# Nanobody mutations against the Cas2 helix and strand face

The binder covers a face of its target where a helix lies beside a strand. The helix offers a broad tryptophan and several charged side chains, both acidic and basic. The strand offers aromatic residues and a free run of backbone, and the loops between them add more acidic groups. The target is the CRISPR-associated endoribonuclease Cas2 from a Leptospiraceae bacterium, and the sequence shown may be one domain of it. The binder is a nanobody.

All structures and outcomes here are computed: a structure prediction model supplies them, and no assay has tested the binding.

Target, Cas2: MKNLWIISYDISNPKRLRKVAKFLEGYGTRIQESVFKVYVNDRDIEKIKWELTKKIEEIDSIFYFRFCNSCAERIQNQNPKLFQFDKDLTFRIF
Binder, starting design: QVQLQESGGGLVQPGGSLRLSCTASESSGIPDIMGWYRQISGKERELVARINLSLDITDYSDSVKGRFTITRDNTKNTVYLQMNSLKRGDTAVYYCNALLEDGFRGRLIWGQGTQVTVSS

Structure prediction before any mutation:
């Protein structure tokens, strides 16, 4: 079962910050400077964590927010074109 | 709250073996991702081996493949590093780490380290 995940990170080192952002671009969409959305199942989120462990240090922090689909539909954005959620993501744009 | 405790380090002759243990405290679930790193004197900390319990995969540095084996005992929240055919170049402080998941936060934590010395 796939869910919306919001991945938010606080990484002080610019080189590590860029490596994490580039990696996450392969899985989902940046919605803020250090915030990505991905639509994945539990196994795929574990793969993301596995790869990110190599790219971070002890001082760095990453949050992984899993949303139920009804909760994800209630996420609000002042610029809706930057973030839209539909549990059938293969067709939903805007 | 969660702490990692390494043990099993010591002095061993070249060609010998050691087994390192790393136990996670029980204040939060069993970490899926744990690993061993080492710091050779005067150098940066480097990966030795790591394990992902959920994905059932391991990862080894090229310098230890075939000689070192990482395993996990889920009943004890413990990861082991079996080190065989030790060389003088394996002398280092060995650190355990884990990805700690505290609620929705993932944070990397490290143990205090255990010294391994390979010398005749």
């Amino acid at each position: 079962m796939k869910n919306l995940w919001i991945i938010s990170y606080d990484i002080s080192n610019p080189k590590r910050l860029r490596k994490v952002a580039k990696f996450l671009e392969g899985y989902g969409t940046r919605i803020q400077e250090s915030v990505f959305k991905v639509y994945v199942n539990d196994r795929d989120i574990e793969k993301i964590k596995w790869e990110l462990t190599k790219k971070i240090e002890e001082i760095d922090s990453i949050f992984y927010f899993r949303f139920c689909n009804s909760c994800a539909e209630r996420i609000q954005n002042q610029n809706p074109k930057l973030f839209q959620f539909d549990k059938d993501l293969t067709f939903r744009i805007f | 709250q969660v702490q990692l405790q390494e043990s099993g380090g010591g002095l061993v002759q070249p060609g010998g073996s050691l087994r390192l243990s790393c136990t996670a405290s029980e204040s939060s679930g069993i970490p899926d991702i744990m690993g061993w790193y080492r710091q050779i004197s005067g150098k940066e900390r480097e990966l030795v081996a790591r394990i992902n319990l959920s994905l059932d995969i391991t990862d080894y540095s090229d310098s230890v493949k075939g000689r070192f084996t990482i395993t996990r005992d889920n009943t004890k929240n413990t990861v082991y590093l079996q080190m065989n055919s030790l060389k003088r170049g394996d002398t280092a402080v060995y650190y355990c780490n884990a990805l700690l998941e505290d609620g929705f936060r993932g944070r990397l934590i490290w143990g205090q380290g255990t010294q391994v010395t390979v010398s005749s």

Residues are numbered sequentially along each chain as shown, not by an antibody scheme. In the starting design, binder CDR1 and CDR2 sit mostly on the helix. Ile33 packs against target Lys49, Trp50 and Thr53, while Asn52, Ile57 and Asp59 pack on target Trp50. The side chain of binder Arg50 hydrogen-bonds to the backbone of target Trp50, and Leu55 covers target Arg43, Glu46 and Lys47. CDR3 runs along the strand: Phe104 and Gly106 pair backbone to backbone with target Tyr64 and Ile62. Also in CDR3, Glu101 forms a salt bridge with target Lys49, and Leu108 packs on target Ile56 and Glu57.

Each step is compared with the reference, the best design so far, which at first is the starting design.

1. The mutation is N52F, in CDR2. It is predicted to impair binding, and the reference stays. Asn52 packs on target Trp50, but with phenylalanine the model finds no placement it trusts, so no new contacts can be read. The likely reason is size: the ring is much bulkier than the small polar side chain it replaces.

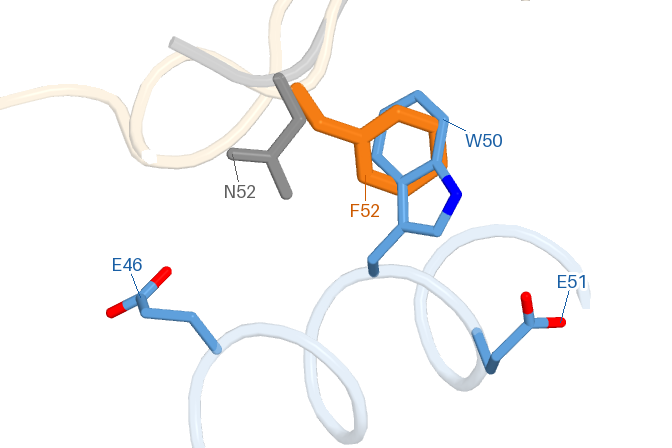
N52F near target Glu46, Trp50 and Glu51, with the old side chain gray, the new one orange, the target's residues blue, and the variant laid onto the earlier design's pose. Only one of the repeated predictions is pictured each time, with dashes for its possible hydrogen bonds; the text counts only contacts that most of the models share.

2. L99N changes a CDR3 residue at the edge of the contact. The predicted effect is negative, and the mutation is dropped. Leu99 only grazes target Lys49 and Thr53, and the variant's docking is too uncertain to show what Asn99 does. Asparagine is polar where leucine is greasy, which may cost some nonpolar burial around this position.

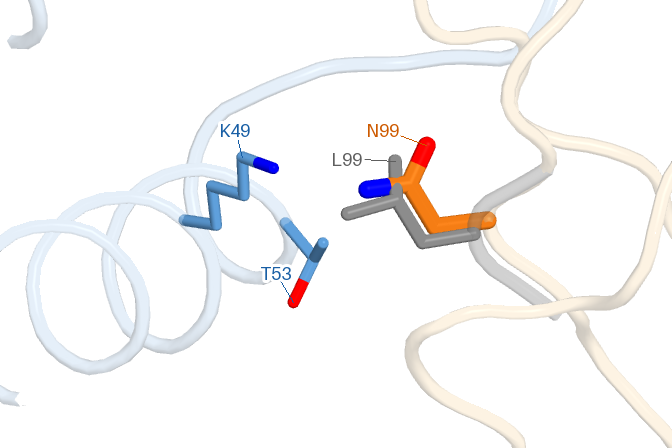
L99N near target Lys49 and Thr53.

3. Next comes L55D, in CDR2. This mutation is predicted to destabilize the complex, so the reference is unchanged. Leu55 lies over target Arg43, Glu46 and Lys47, and the model no longer places the binder with confidence once aspartate is there. Aspartate gives up nonpolar surface and brings a negative charge toward Glu46, which probably outweighs any attraction to the two basic neighbors.

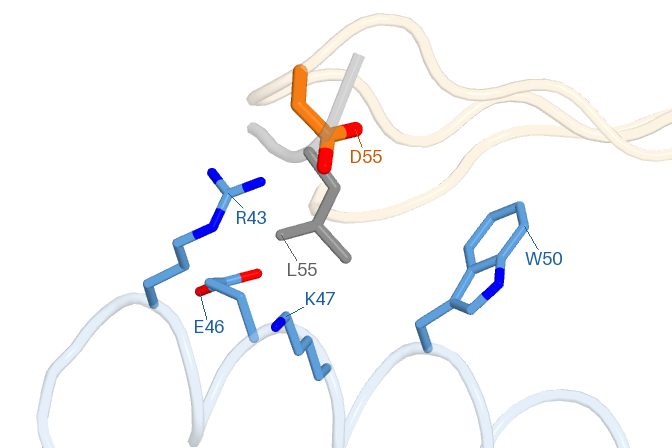
L55D near target Arg43, Glu46, Lys47 and Trp50, with the variant laid onto the earlier design's pose.

4. Three mutations, I33D/N52W/E101W, alter CDR1, CDR2 and CDR3 together. The combination is predicted to impair binding and is not kept. In the reference, Ile33 packs on the helix, Asn52 on target Trp50, and Glu101 pairs with target Lys49. None of the replacements has a reliable predicted position. Losing the Glu101 charge opposite a lysine is a plausible cost, but the three changes cannot be separated.

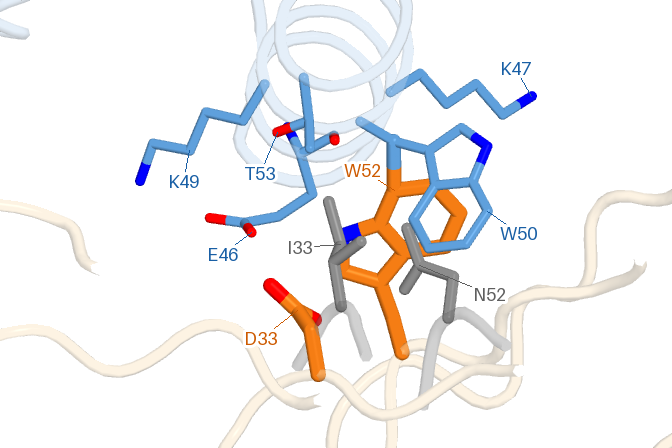
I33D and N52W near target Glu46, Lys47, Lys49, Trp50 and Thr53.

5. N52L/F104V/G106A changes one CDR2 residue and two in CDR3. Together the mutations are predicted to improve binding by a large margin, and all three enter the reference. Leu52 still packs on target Trp50. Val104 keeps its predecessor's packing on target Phe63 and Phe65 and its backbone pairing with Tyr64. Ala106 keeps the backbone pairing with Ile62 and adds packing on Tyr64. Elsewhere, Ser54 and Leu55 lose their packing on target Glu46. The added nonpolar contact at Ala106 may help, though the gain belongs to the set, not to any one member.

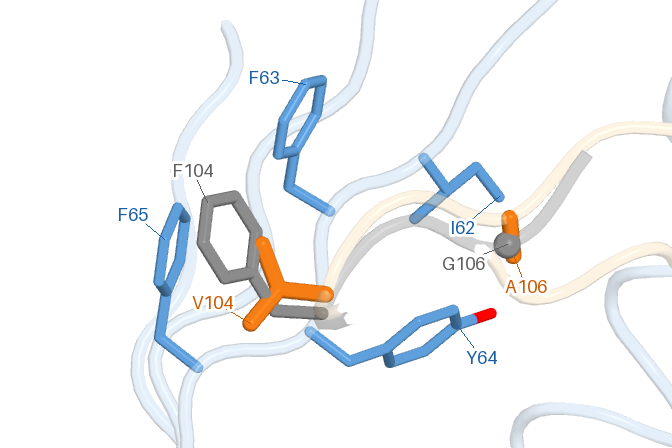
F104V and G106A near target Ile62, Phe63, Tyr64 and Phe65.

6. D102E lengthens an acidic side chain in CDR3. It is predicted to stabilize the complex, and Glu102 joins the reference. Neither the aspartate nor the glutamate holds a steady contact with the target. The charge is the same and only the length differs, so the contacts do not explain the improvement.

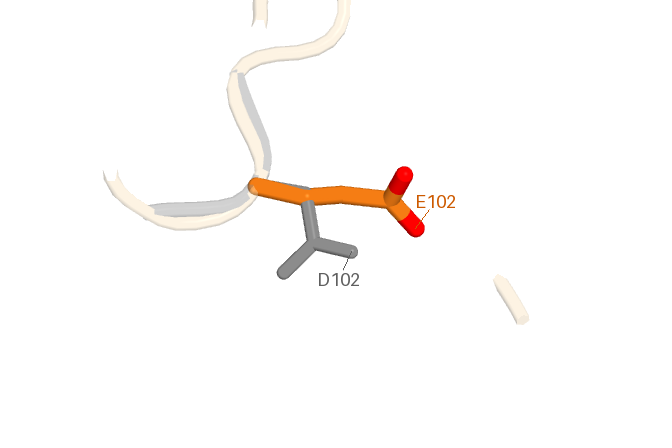
D102E, with no target residue close enough to be drawn.

7. D32N/L99N/L108I spans CDR1 and CDR3. The predicted effect is strongly negative, and the reference stands. Asn32 removes a negative charge that sat near target Glu46, yet it touches Glu46 and Lys49 only lightly. Asn99 now packs on target Thr53, and Ile108 packs on Thr53 and Ile56 but no longer on Glu57. Ser54 gains a hydrogen bond to Glu46, while Ile33 loses its packing on Lys49 and Arg105 its packing on Ser61. Those two losses may matter, but no single mutation can be blamed.

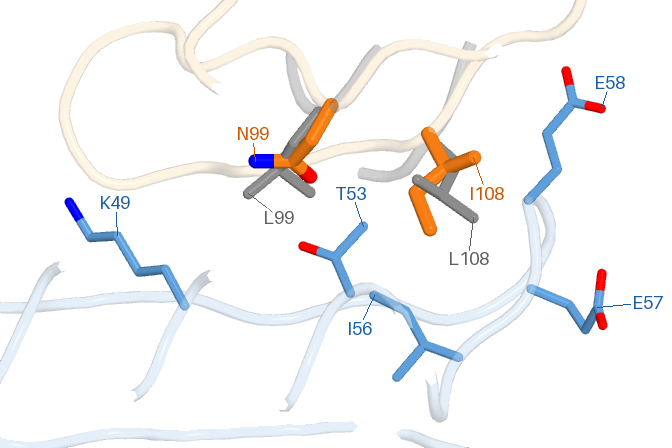
L108I and L99N near target Lys49, Thr53, Ile56, Glu57 and Glu58.

8. P31L/M34Y/L108I pairs two CDR1 mutations with one in CDR3. Binding is predicted to improve, and the reference takes on all three. Positions 31 and 34 have no steady target contact before or after. Ile108 packs on target Ile56 and Glu57 just as Leu108 did, a modest swap between two nonpolar side chains of equal size. The contacts therefore do not show where the benefit comes from.

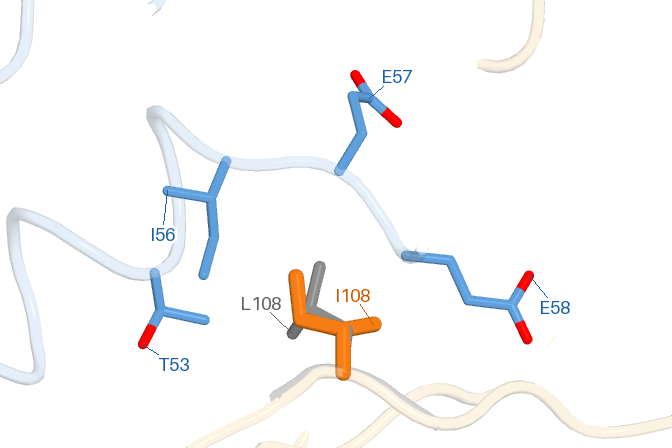
L108I near target Thr53, Ile56, Glu57 and Glu58.

9. I33L, in CDR1, exchanges one nonpolar side chain for another. It is predicted to impair binding severely, and Ile33 stays. In the reference Ile33 packs on target Lys49 and Trp50; with leucine the predicted pose is no longer dependable. Since size and polarity hardly change, the difference in branching is the likeliest cause, which suggests a close fit here.

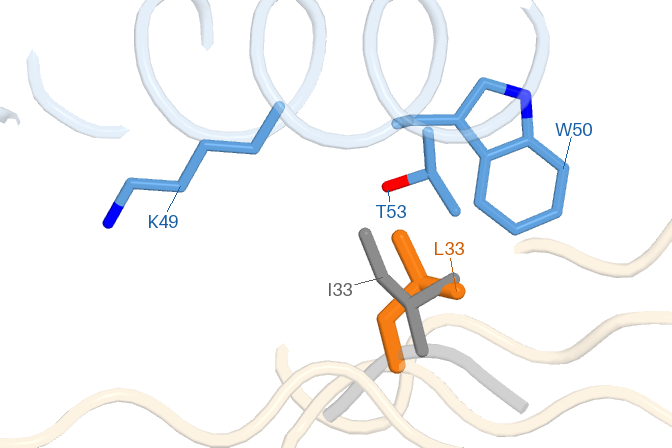
I33L near target Lys49, Trp50 and Thr53.

10. R50Y/S54L/L99Y replaces two CDR2 residues and one in CDR3. The combination is predicted to destabilize the complex strongly, so none of it is carried forward. Arg50 packs on target Trp50 and Lys54 and hydrogen-bonds through its side chain to the backbone of Trp50. Ser54 and Leu99 make only light contact. The model gives no trustworthy pose for the variant. Larger side chains at 54 and 99 may crowd the interface, but the set does not say which change hurts.

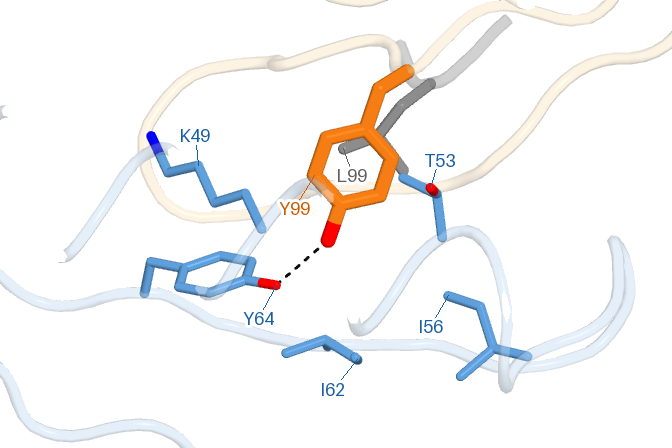
L99Y near target Lys49, Thr53, Ile56, Ile62 and Tyr64.

11. L55T/E101I/V104P touches CDR2 once and CDR3 twice. A large loss of binding is predicted, and the reference is kept. Thr55 has no steady contact where Leu55 packed on target Arg43 and Lys47. Ile101 only brushes Lys49, so the salt bridge is gone. Pro104 keeps the backbone pairing with Tyr64 and the packing on Phe63 and Phe65, but not the packing on Tyr64. The missing charge pair is a reasonable suspect, though the mutations were not tried separately.

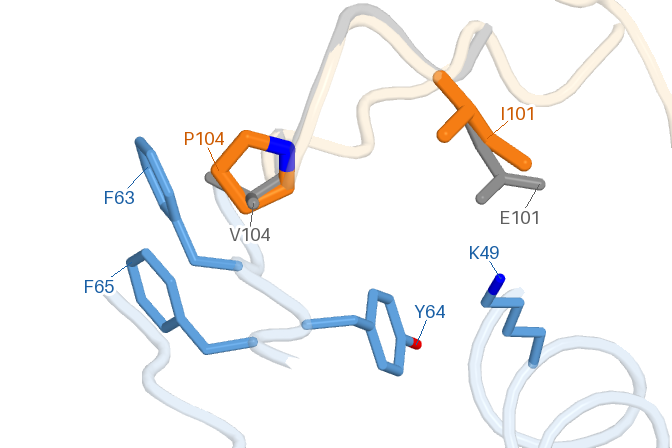
V104P and E101I near target Lys49, Phe63, Tyr64 and Phe65.

12. L99F puts an aromatic ring at the edge of CDR3. The predicted effect is strongly negative, and Leu99 remains. This happens even though Phe99 packs on target Lys49, Thr53 and Tyr64, where Leu99 barely reached Lys49 and Thr53. More contact does not bring a better prediction here. The ring's bulk may disturb its surroundings, but the listed contacts do not show it.

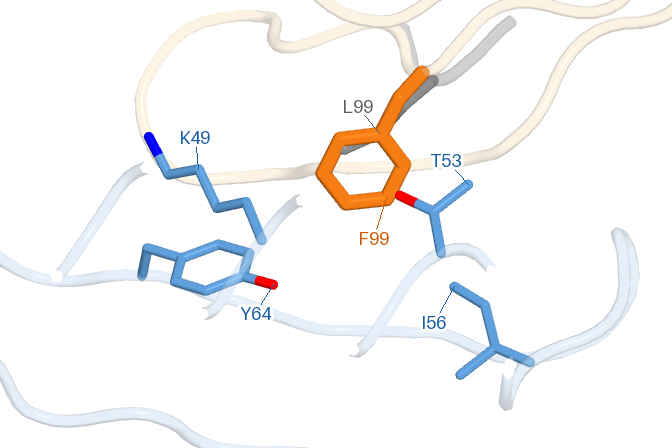
L99F near target Lys49, Thr53, Ile56 and Tyr64.

13. R50L/I57L/V104T alters two CDR2 positions and one in CDR3. It is predicted to impair binding greatly and is set aside. The binder lands in a different pose: Leu50 packs on target Phe65 and Phe67, Leu57 on Phe67, Cys71 and Ile75, and Thr104 lightly touches Tyr9, Asp10, Glu33 and Ser34. The contacts of Arg50 and Ile57 with target Trp50, and of Val104 with the strand, are all lost. Removing the polar, charged arginine may weaken the hold on the original site, but the mutations came as a group.

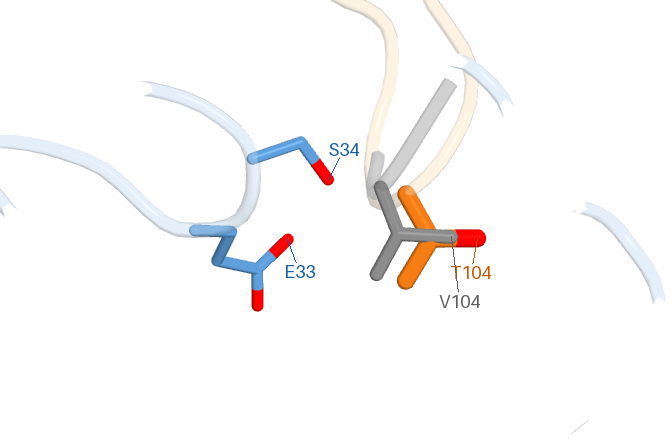
V104T near target Glu33 and Ser34, with the old binder laid onto the new pose.

14. L52Y/S54K/E101D places two changes in CDR2 and one in CDR3. Together they are predicted to destabilize the complex by a wide margin, and the reference does not move. Leu52 packs on target Trp50, Ser54 grazes Glu46, and Glu101 pairs with Lys49. The variant's own contacts cannot be read with confidence. Aspartate keeps the negative charge but is shorter, so it may reach Lys49 less well; the other two changes could equally be at fault.

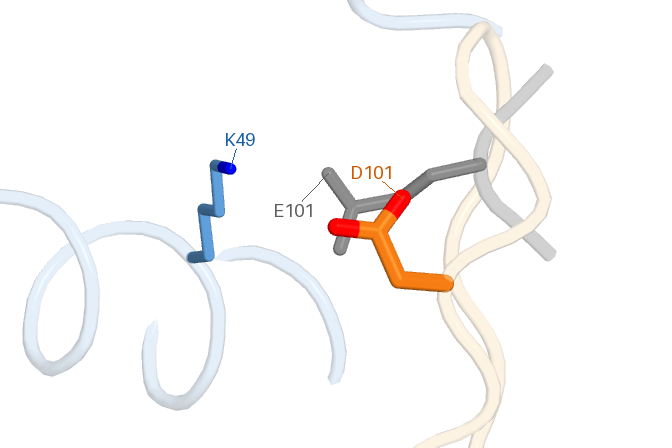
E101D near target Lys49.

15. V104F/A106I/R107L rebuilds a stretch of CDR3 beside the strand. The prediction is a marked loss of binding, so the existing residues stay. Val104 and Ala106 pair with the backbone of target Tyr64 and Ile62 and pack on the strand, while Arg107 lightly touches Asp60. No firm pose emerges for the variant. Two larger side chains next to the strand may be too much bulk, and Leu107 also gives up a positive charge near an acidic residue.

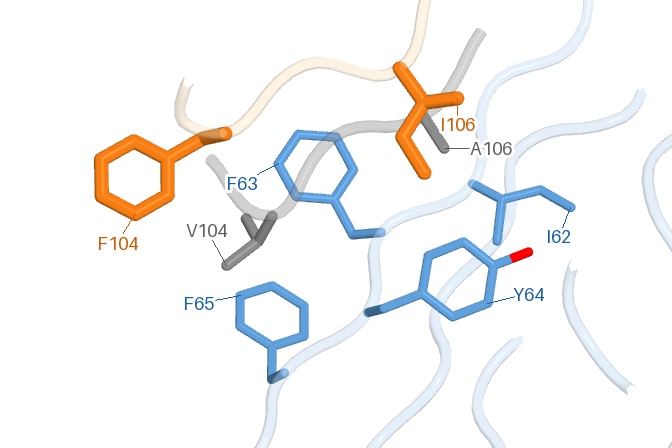
V104F and A106I near target Ile62, Phe63, Tyr64 and Phe65.

16. S28N is a change between polar residues in CDR1. Its predicted effect is neutral, and the reference keeps Ser28. Neither side chain has a steady contact with the target, which fits a mutation that makes little difference.

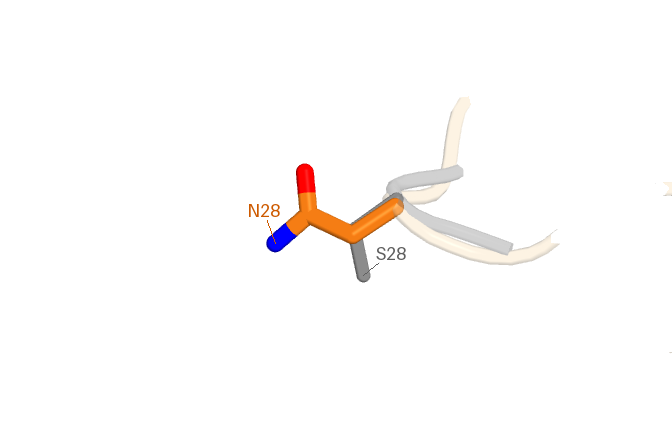
S28N, with no target residue close enough to be drawn.

17. D32R/R50D/V104P reverses two charges and brings proline to CDR3. The set is predicted to impair binding, and it is not adopted. Arg32 forms a salt bridge with target Glu46 but sits near the like charge of Lys49. Asp50 forms a salt bridge with Lys54, and still hydrogen-bonds to and packs on Trp50. Pro104 keeps its backbone pairing but loses packing on Tyr64. On paper the charges look well matched, so the contacts do not account for the loss.

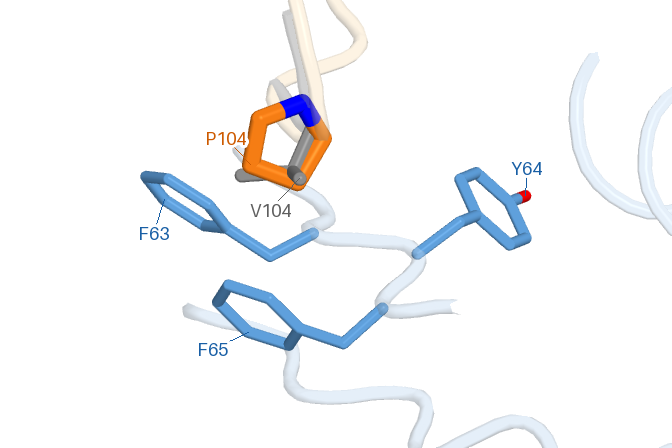
V104P near target Phe63, Tyr64 and Phe65.

The best design overall is the reference set in step 8. It carries N52L, F104V, G106A, D102E, P31L, M34Y and L108I, and it is predicted to bind far better than the starting design, with a confidently predicted interface.

Binder, final design: QVQLQESGGGLVQPGGSLRLSCTASESSGILDIYGWYRQISGKERELVARILLSLDITDYSDSVKGRFTITRDNTKNTVYLQMNSLKRGDTAVYYCNALLEEGVRARIIWGQGTQVTVSS

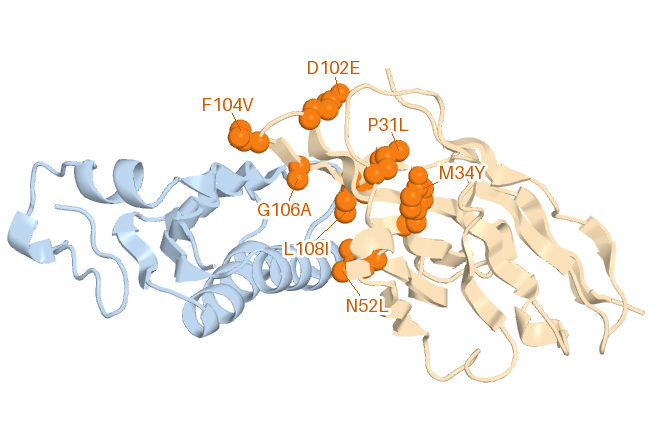
The whole final complex, with the target pale blue, the binder pale orange, and the side chains that differ from the starting design shown as orange spheres.

What this target wants from a binder

The predictions favor a nonpolar patch over the helix. Binder Ile33 is the most exacting position: even leucine, tried alone, is predicted to be much worse. At 52, leucine belongs to the best design and packs on target Trp50, while phenylalanine alone lost in the starting design and the larger aromatics lost in combinations. Leu55 is best kept nonpolar, since aspartate alone is unfavorable and threonine lost in a set. Leu99 also seems worth keeping, as both asparagine and phenylalanine lost when tried singly.

Charge matters around target Lys49. Every set that replaced binder Glu101 lost, including one with aspartate, so a glutamate is the cautious choice, though it was never tested alone. The same holds for Arg50, which reaches the backbone of target Trp50. For Asp32, near the like charge of Glu46, both replacements came in losing sets, so its role remains open.

Along the strand, the predictions favor compact nonpolar side chains that keep the backbone pairing: valine at 104 and alanine at 106. Proline, threonine and a return to phenylalanine at 104 all appeared in losing sets, as did isoleucine at 106. Position 108 accepts isoleucine over target Ile56 and Glu57, at least in the best design.

What to avoid is extra bulk where the fit is already close, acidic groups near target Glu46, and the assumption that more contacts mean better binding. Positions away from the target can matter too: D102E alone is predicted to help without touching it.